# Designing an antibody Fv against a UPF0033 domain

The target is a UPF0033 domain-containing protein from Alphaproteobacteria.

Target sequence: MSEETLDCIGLLCPLPVLRARKRLLALPAGTILAVQASDPMAAIDLPHFCAEAGHDFLGELQGAGFTTYRIRRNAT

Starting Fv, with each chain numbered sequentially: VH: QVQLVQSGAEVKKPGSSVKVSCKAFGGTFSRFVISWVRQAPGQGLEWMGRIDPSVGTTNYAQKFQGRVTLIADKSTNTAYMELSSLRSEDTAVYYCAGLYIIRPGSYSFIWGQGTMVTVSS VL: DIQMTQSPSSLSASVGDRVTITCRASQGVNRYLAWYQQKPEKAPKSLIYAASSLQSGVPSRFSGSGSGTDFTLTISSLQPEDFATYYCQQFWRFPYTFGGGTKVEIK

Predicted structure:
Amino acid sequence: MSEETLDCIGLLCPLPVLRARKRLLALPAGTILAVQASDPMAAIDLPHFCAEAGHDFLGELQGAGFTTYRIRRNAT
Amino acid sequence: QVQLVQSGAEVKKPGSSVKVSCKAFGGTFSRFVISWVRQAPGQGLEWMGRIDPSVGTTNYAQKFQGRVTLIADKSTNTAYMELSSLRSEDTAVYYCAGLYIIRPGSYSFIWGQGTMVTVSS
Amino acid sequence: DIQMTQSPSSLSASVGDRVTITCRASQGVNRYLAWYQQKPEKAPKSLIYAASSLQSGVPSRFSGSGSGTDFTLTISSLQPEDFATYYCQQFWRFPYTFGGGTKVEIK
């Protein structure tokens, strides 16, 4: 499985989700997108976006001043 | 339109537990993120914790860690707050407060009506 | 924990006055600050989220401004129904702390 990083650090709601949605649509099924975001709303928005869009929300990992959210592109 | 309806007032003895319910109506329960907030008589608002039913995550204020448990039951569209080892200082109105996600960047903020919990010997 | 300091703790004003309430965070909270109105024996009502976004159904005389550490709620022309206690809350970092409240009394 390939993994691609999306830098959303410093962006605020709704931009991390909108950027993630756009990038996921351009990626092959099964690709993992690692979204880096510092916005606390991303922790709410990204899992809900995944549930709505049918992507797999794989979890979050804390970094230095940001969180990485890992999403697997669905098989559409 | 969405709303949150809480269970009725309770009178409890010190050392016991209380479980307050918060039922969601008019929306999709998994789109709520539910906080619990209390207010002692004549005092301000105090945040206790939060639960996201969609992913099952909880976050607690350190003051309440170990005494409070937040639960979401998706089958009944109901969140619960359980507070154990009650003392007189826990006498307060307990609110559930919901952030309802319409879409990213668009939220509705809804409060339950409150539940009075009185702790007395 | 991020401490939220509201001022004043209380104020008295006349109908039609411009009222300004301030909220200061001990650390930067970006724009993630909410304002609530609470009338006696009632649940709080959300007025403003994310510093300046007015909630649906809230009269336009309410406005919020600020970012970082310093925030203001303004009531441009105080009405009799605005007699209440006002709270700020940050939701940038857990725990999501409230200010101590500002009681607005009408002379």

All structures and binding outcomes here come from computation, not experiment.

## The heavy and light loops

Q: Trial 1 makes heavy S54L (CDR-H2), heavy I101L (CDR-H3) and light S53N (CDR-L2). Neither serine has a steady contact, while I101 rests on target I44 and H48. How does it fare?

A: It ranks higher and becomes the incumbent, the design to beat. Heavy L54 reaches target P47, H48 and A51, heavy L101 keeps H48, and light N53 stays free. Leucine covering more of the target's helix may explain the gain, though it is not tested alone.

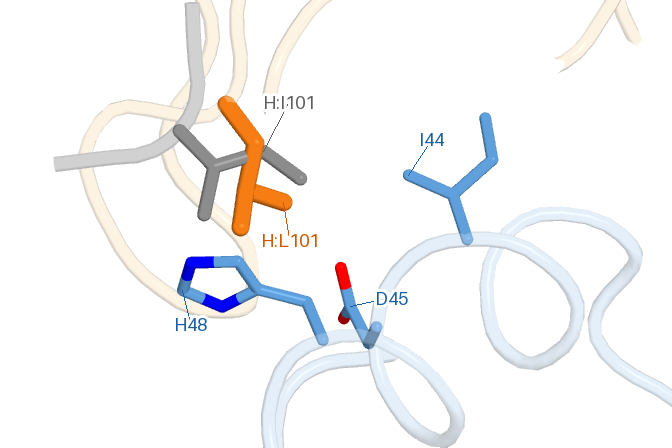
Heavy I101L near target I44, D45 and H48, with the old side chain gray, the new one orange and the target blue. Here and below, any dashes link polar atoms that lie close in one sampled model; only those that persist from model to model count as bonds in the text.

Q: Trial 2 combines heavy V33N (CDR-H1) and light Y32N (CDR-L1). The valine sits against target I44, and the tyrosine contacts M41 and hydrogen-bonds to D39. What follows?

A: It ranks far lower, and no reliable pose emerges. Small, polar asparagines probably make poor partners for nonpolar target I44 and M41.

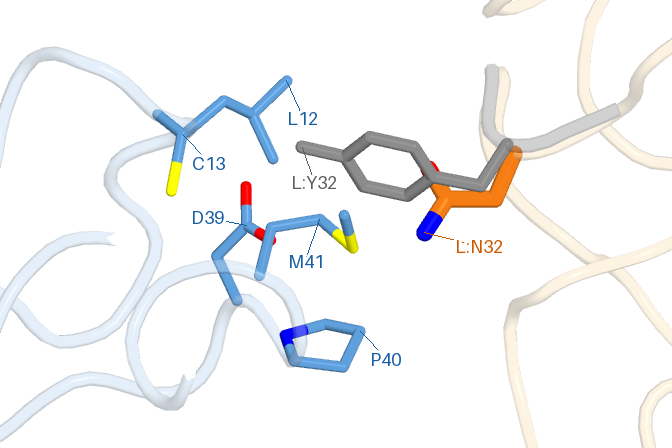
Light Y32N overlaid on the earlier pose, near target D39, P40 and M41.

Q: Trial 3 pairs light N30S with light Y32M, changing the CDR-L1 residues that meet target L12 and D39/M41, respectively. What happens?

A: The pair is predicted to be highly deleterious, again leaving the pose uncertain. Flexible methionine may be no substitute for a flat ring, though serine could share the blame.

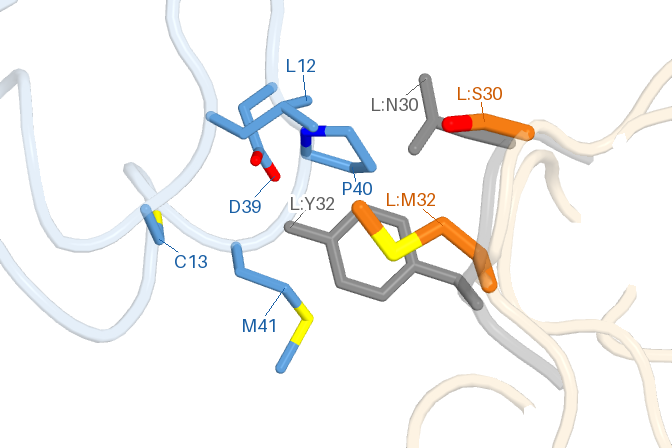
Light Y32M and N30S overlaid on the earlier pose, near target L12, D39 and M41.

Q: Trial 4 makes heavy V55W (CDR-H2) and heavy L101H. The valine touches target P47 and F57, and the leucine touches H48. How does it compare?

A: It ranks far worse. Heavy W55 keeps both partners, while heavy H101 adds target I44 and a hydrogen bond to D45. These contacts do not explain the drop.

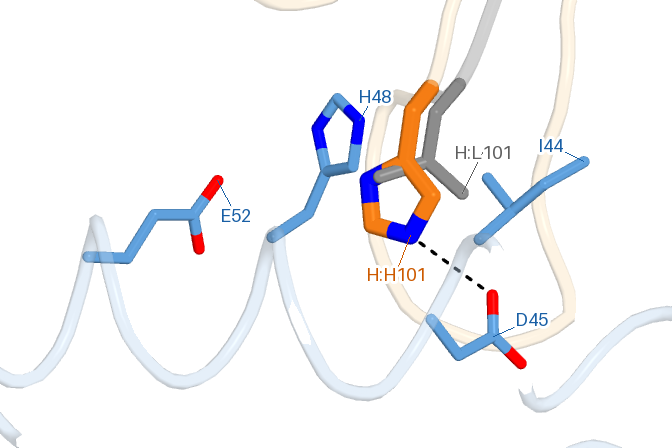
Heavy L101H beside target I44, D45 and H48.

Q: Trial 5 makes heavy T28S, P104L and S106D, plus light F91Y. P104 (CDR-H3) lies against target V17 and D45, F91 (CDR-L3) meets M41, and the others lack steady contacts. What results?

A: The set is predicted to strengthen binding and becomes the incumbent. All four positions keep their contact patterns. Heavy Y107 picks up target C13 and heavy G105 loses a backbone hydrogen bond to D45, so the cause is unclear.

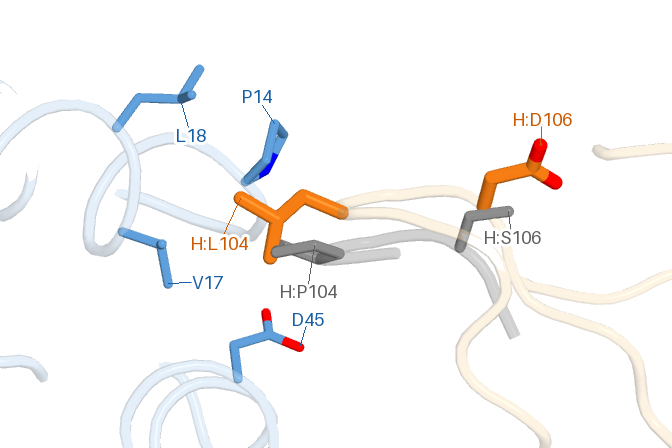
Heavy P104L and S106D near target V17 and D45.

## The surface around target P40 and M41

Q: Trial 6 makes heavy R50K and L54I, plus light N30T and Y32N. R50 grazes target I44, L54 covers P47 and H48, N30 meets L12, and Y32 spans D39 to M41. Where does it rank?

A: Lower than the incumbent. The pose shifts, heavy K50 and light T30 lose contact, heavy I54 keeps only target P47, and light N32 merely brushes the surface. Losing the ring may contribute, as may heavy D52 approaching the similarly negative target E60.

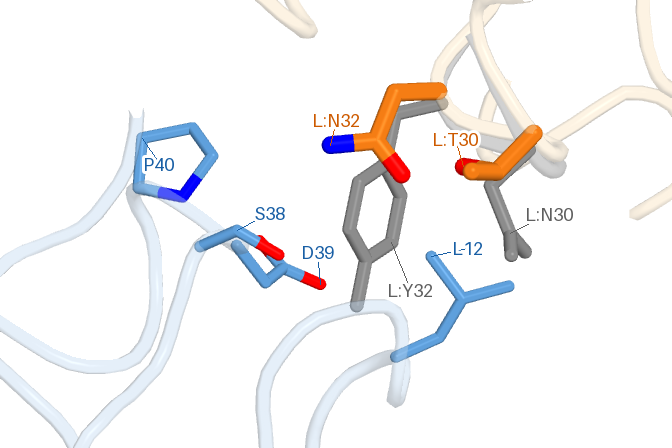
Light Y32N and N30T near target L12, S38 and D39, with the earlier binder overlaid on the new pose.

Q: Trial 7 combines heavy Y107F (CDR-H3) and light Y91N. Both tyrosines touch target M41, and Y107 also meets C13 and hydrogen-bonds to D45. What is the effect?

A: The predicted harm is large, and no dependable pose is found. Removing one tyrosine's hydroxyl and the other's ring plausibly undermines the grip around target M41.

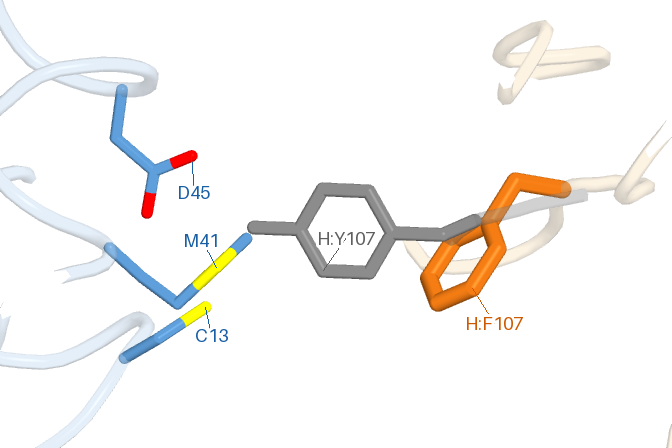
Heavy Y107F overlaid on the earlier pose, near target C13, M41 and D45.

Q: Trial 8 joins heavy Y107F to heavy V33A and L101T. The original residues hydrogen-bond to target D45, touch I44 and touch H48, respectively. How does it do?

A: It ranks worse. Heavy F107 fits against target C13, M41, I44 and D45 but cannot supply the hydrogen bond, and heavy A33 and T101 make only faint contact. Both kinds of loss probably matter.

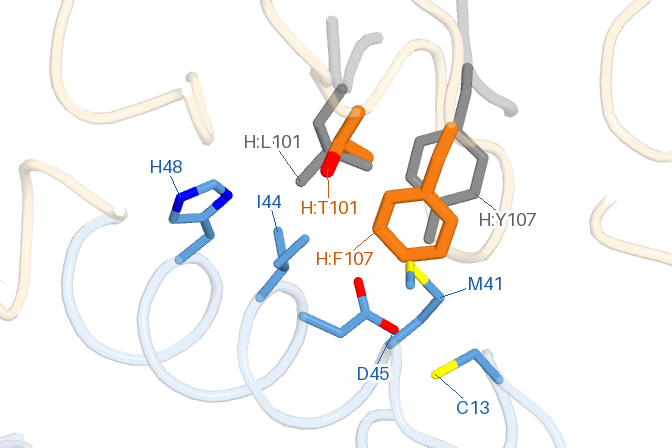
Heavy Y107F and L101T near target M41, D45 and H48.

Q: Trial 9 makes heavy V55F and light Y91M, at positions resting on target P47 and M41, respectively. What comes of it?

A: Binding is predicted to weaken. In a shifted pose, heavy F55 touches target P47 and F57, light M91 moves to P40, and heavy R31 loses its salt bridge to E52. Extra bulk at heavy 55 or the missing ring at light 91 may unseat the Fv.

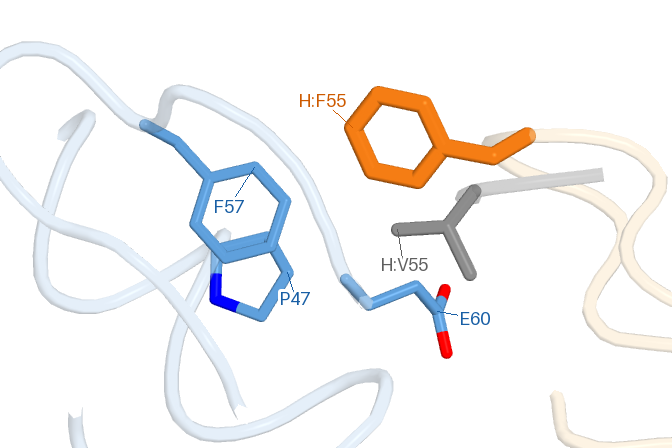
Heavy V55F near target P47, F57 and E60, with the earlier binder overlaid on the new pose.

Q: Trial 10 makes light R31S (CDR-L1) and light R93G (CDR-L3). R31 touches target L12 and hydrogen-bonds to the C13 backbone, while R93 skims S38 and P40. What changes?

A: The pair is predicted to be neutral, and the incumbent stays. The pose shifts, with light S31 keeping only target L12 and light G93 touching nothing steadily. Neither arginine appears essential.

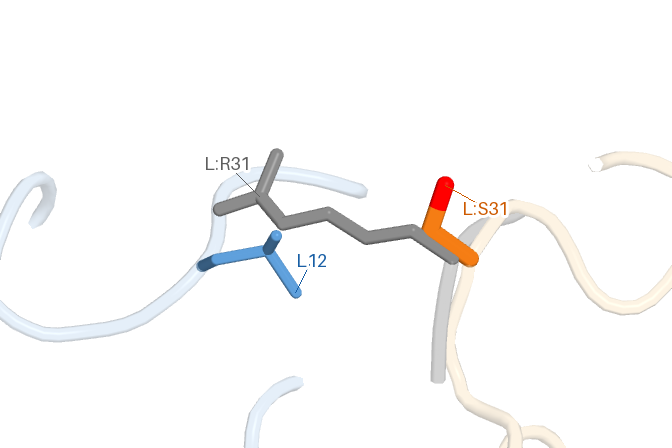
Light R31S beside target L12, with the earlier binder overlaid on the new pose.

## The target's helices and neighbouring loops

Q: Trial 11 makes heavy D52I (CDR-H2) and heavy L104V. The aspartate grazes target A43, and the leucine contacts V17 and D45. How does it rank?

A: Higher, making it the incumbent. Heavy I52 settles on target A43, heavy V104 adds P14, and light R93 hydrogen-bonds to the S38 backbone. Isoleucine likely suits alanine better and removes a charge that neared target E60 in shifted poses, but valine may contribute too.

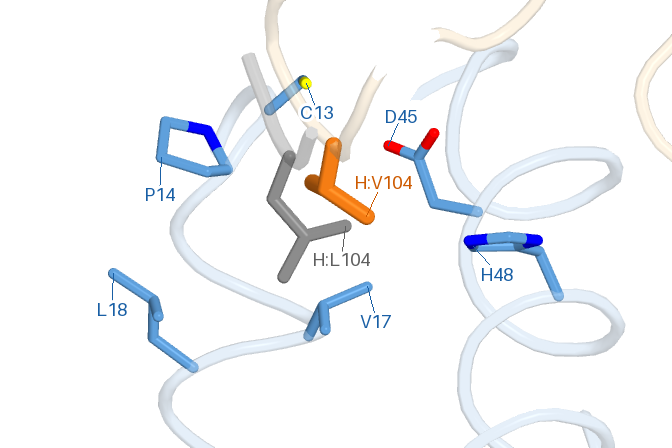
Heavy L104V beside target P14, V17 and D45.

Q: Trial 12 combines heavy S30R (CDR-H1) and heavy L99I (CDR-H3). The serine has no steady partner, and the leucine rests on target M41. What is the outcome?

A: The replacements are predicted to be beneficial and are carried forward. Heavy R30 only brushes target I44, and heavy I99 only brushes M41, so the contacts offer no clear reason.

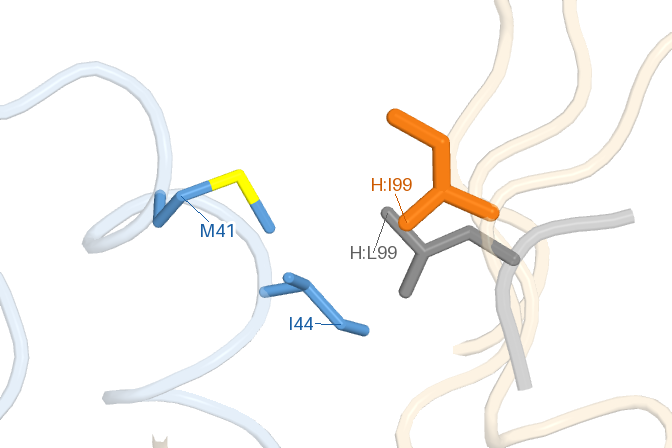
Heavy L99I near target M41 and I44.

Q: Trial 13 makes light R31P and Y91S. The arginine engages target L12 and the C13 backbone, and the tyrosine meets M41. What happens?

A: It ranks much lower. Light P31 keeps only target L12, light S91 moves to P40, and light Y32 loses M41 and its hydrogen bond to D39. Since R31S was tolerated in trial 10, proline's rigidity or the lost ring is likelier to blame than arginine's removal.

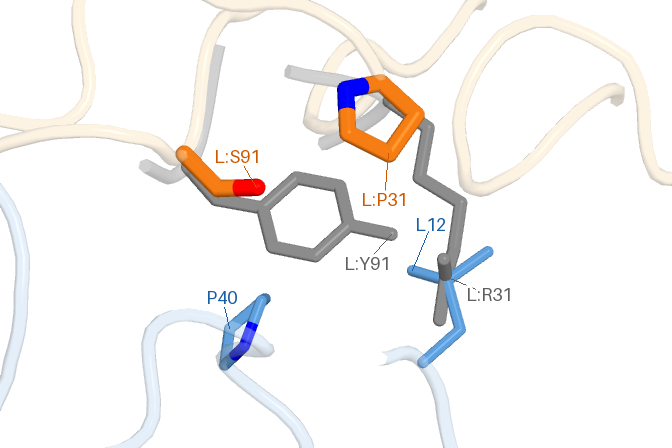
Light R31P and Y91S near target L12 and P40, with the earlier binder overlaid on the new pose.

Q: Trial 14 makes heavy R30V, V33L and G105P, plus light Y96S. V33 sits against target I44, while R30, G105 and Y96 graze I44, C13 and P40, respectively. How does it fare?

A: The set is predicted to be harmful. Heavy V30 and light S96 lose contact, heavy P105 still skims target C13, heavy L33 only grazes I44, and heavy V104 leaves V17. Valine's compact shape may fit position 33 better, though four replacements blur the cause.

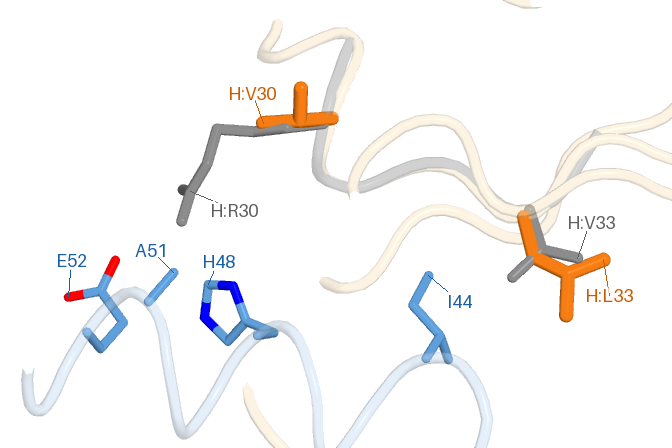
Heavy R30V and V33L near target I44 and H48.

Q: Trial 15 makes heavy F32L (CDR-H1) and light Y32F. The phenylalanine brushes target I44, and the tyrosine covers D39 to M41, hydrogen-bonding to D39. What results?

A: It ranks about level, so the incumbent stays. Heavy L32 still brushes target I44, and light F32 lies on L12, D39 and P40 without the hydrogen bond. The ring seems to matter more than its hydroxyl.

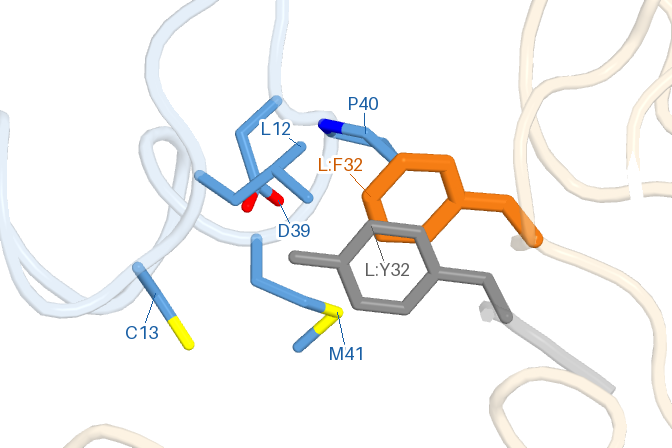
Light Y32F beside target L12, D39 and P40.

## What the target wants

The best design comes from trial 12 and ranks far above the start, with a confidently predicted interface. It carries heavy T28S, S30R, D52I, S54L, L99I, I101L, P104V and S106D, plus light S53N and F91Y.

Final Fv: VH: QVQLVQSGAEVKKPGSSVKVSCKAFGGSFRRFVISWVRQAPGQGLEWMGRIIPLVGTTNYAQKFQGRVTLIADKSTNTAYMELSSLRSEDTAVYYCAGIYLIRVGDYSFIWGQGTMVTVSS VL: DIQMTQSPSSLSASVGDRVTITCRASQGVNRYLAWYQQKPEKAPKSLIYAASNLQSGVPSRFSGSGSGTDFTLTISSLQPEDFATYYCQQYWRFPYTFGGGTKVEIK

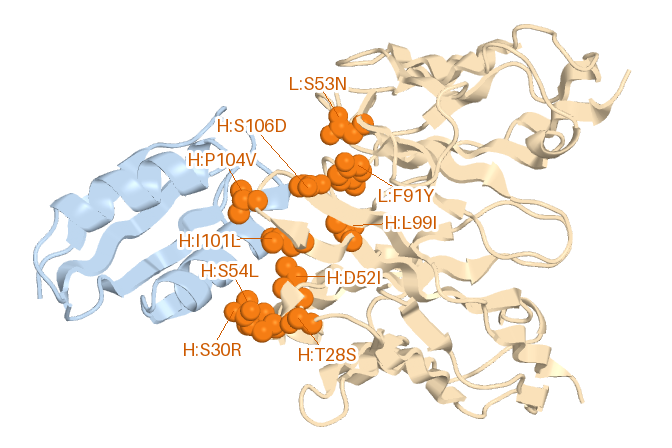
The final complex, with the target pale blue, the binder pale orange and side chains that differ from the start as orange spheres.

The predictions favor aromatic rings around target D39, P40 and M41: tyrosine or phenylalanine at light 32 and 91, alongside light W92, which is never varied. They also favor heavy Y107, whose hydroxyl can hydrogen-bond to target D45.

Along the target's helices, they favor aliphatic side chains: heavy V33 on I44, I52 on A43, L54 and V55 on P47, L101 on I44 and H48, and V104 on P14 and V17.

They disfavor nonaromatic residues at light 32 or 91, large rings at heavy 55, polar residues at heavy 101, and replacing heavy V33 or Y107. Every trial changes several residues, so these preferences remain inferences from combinations.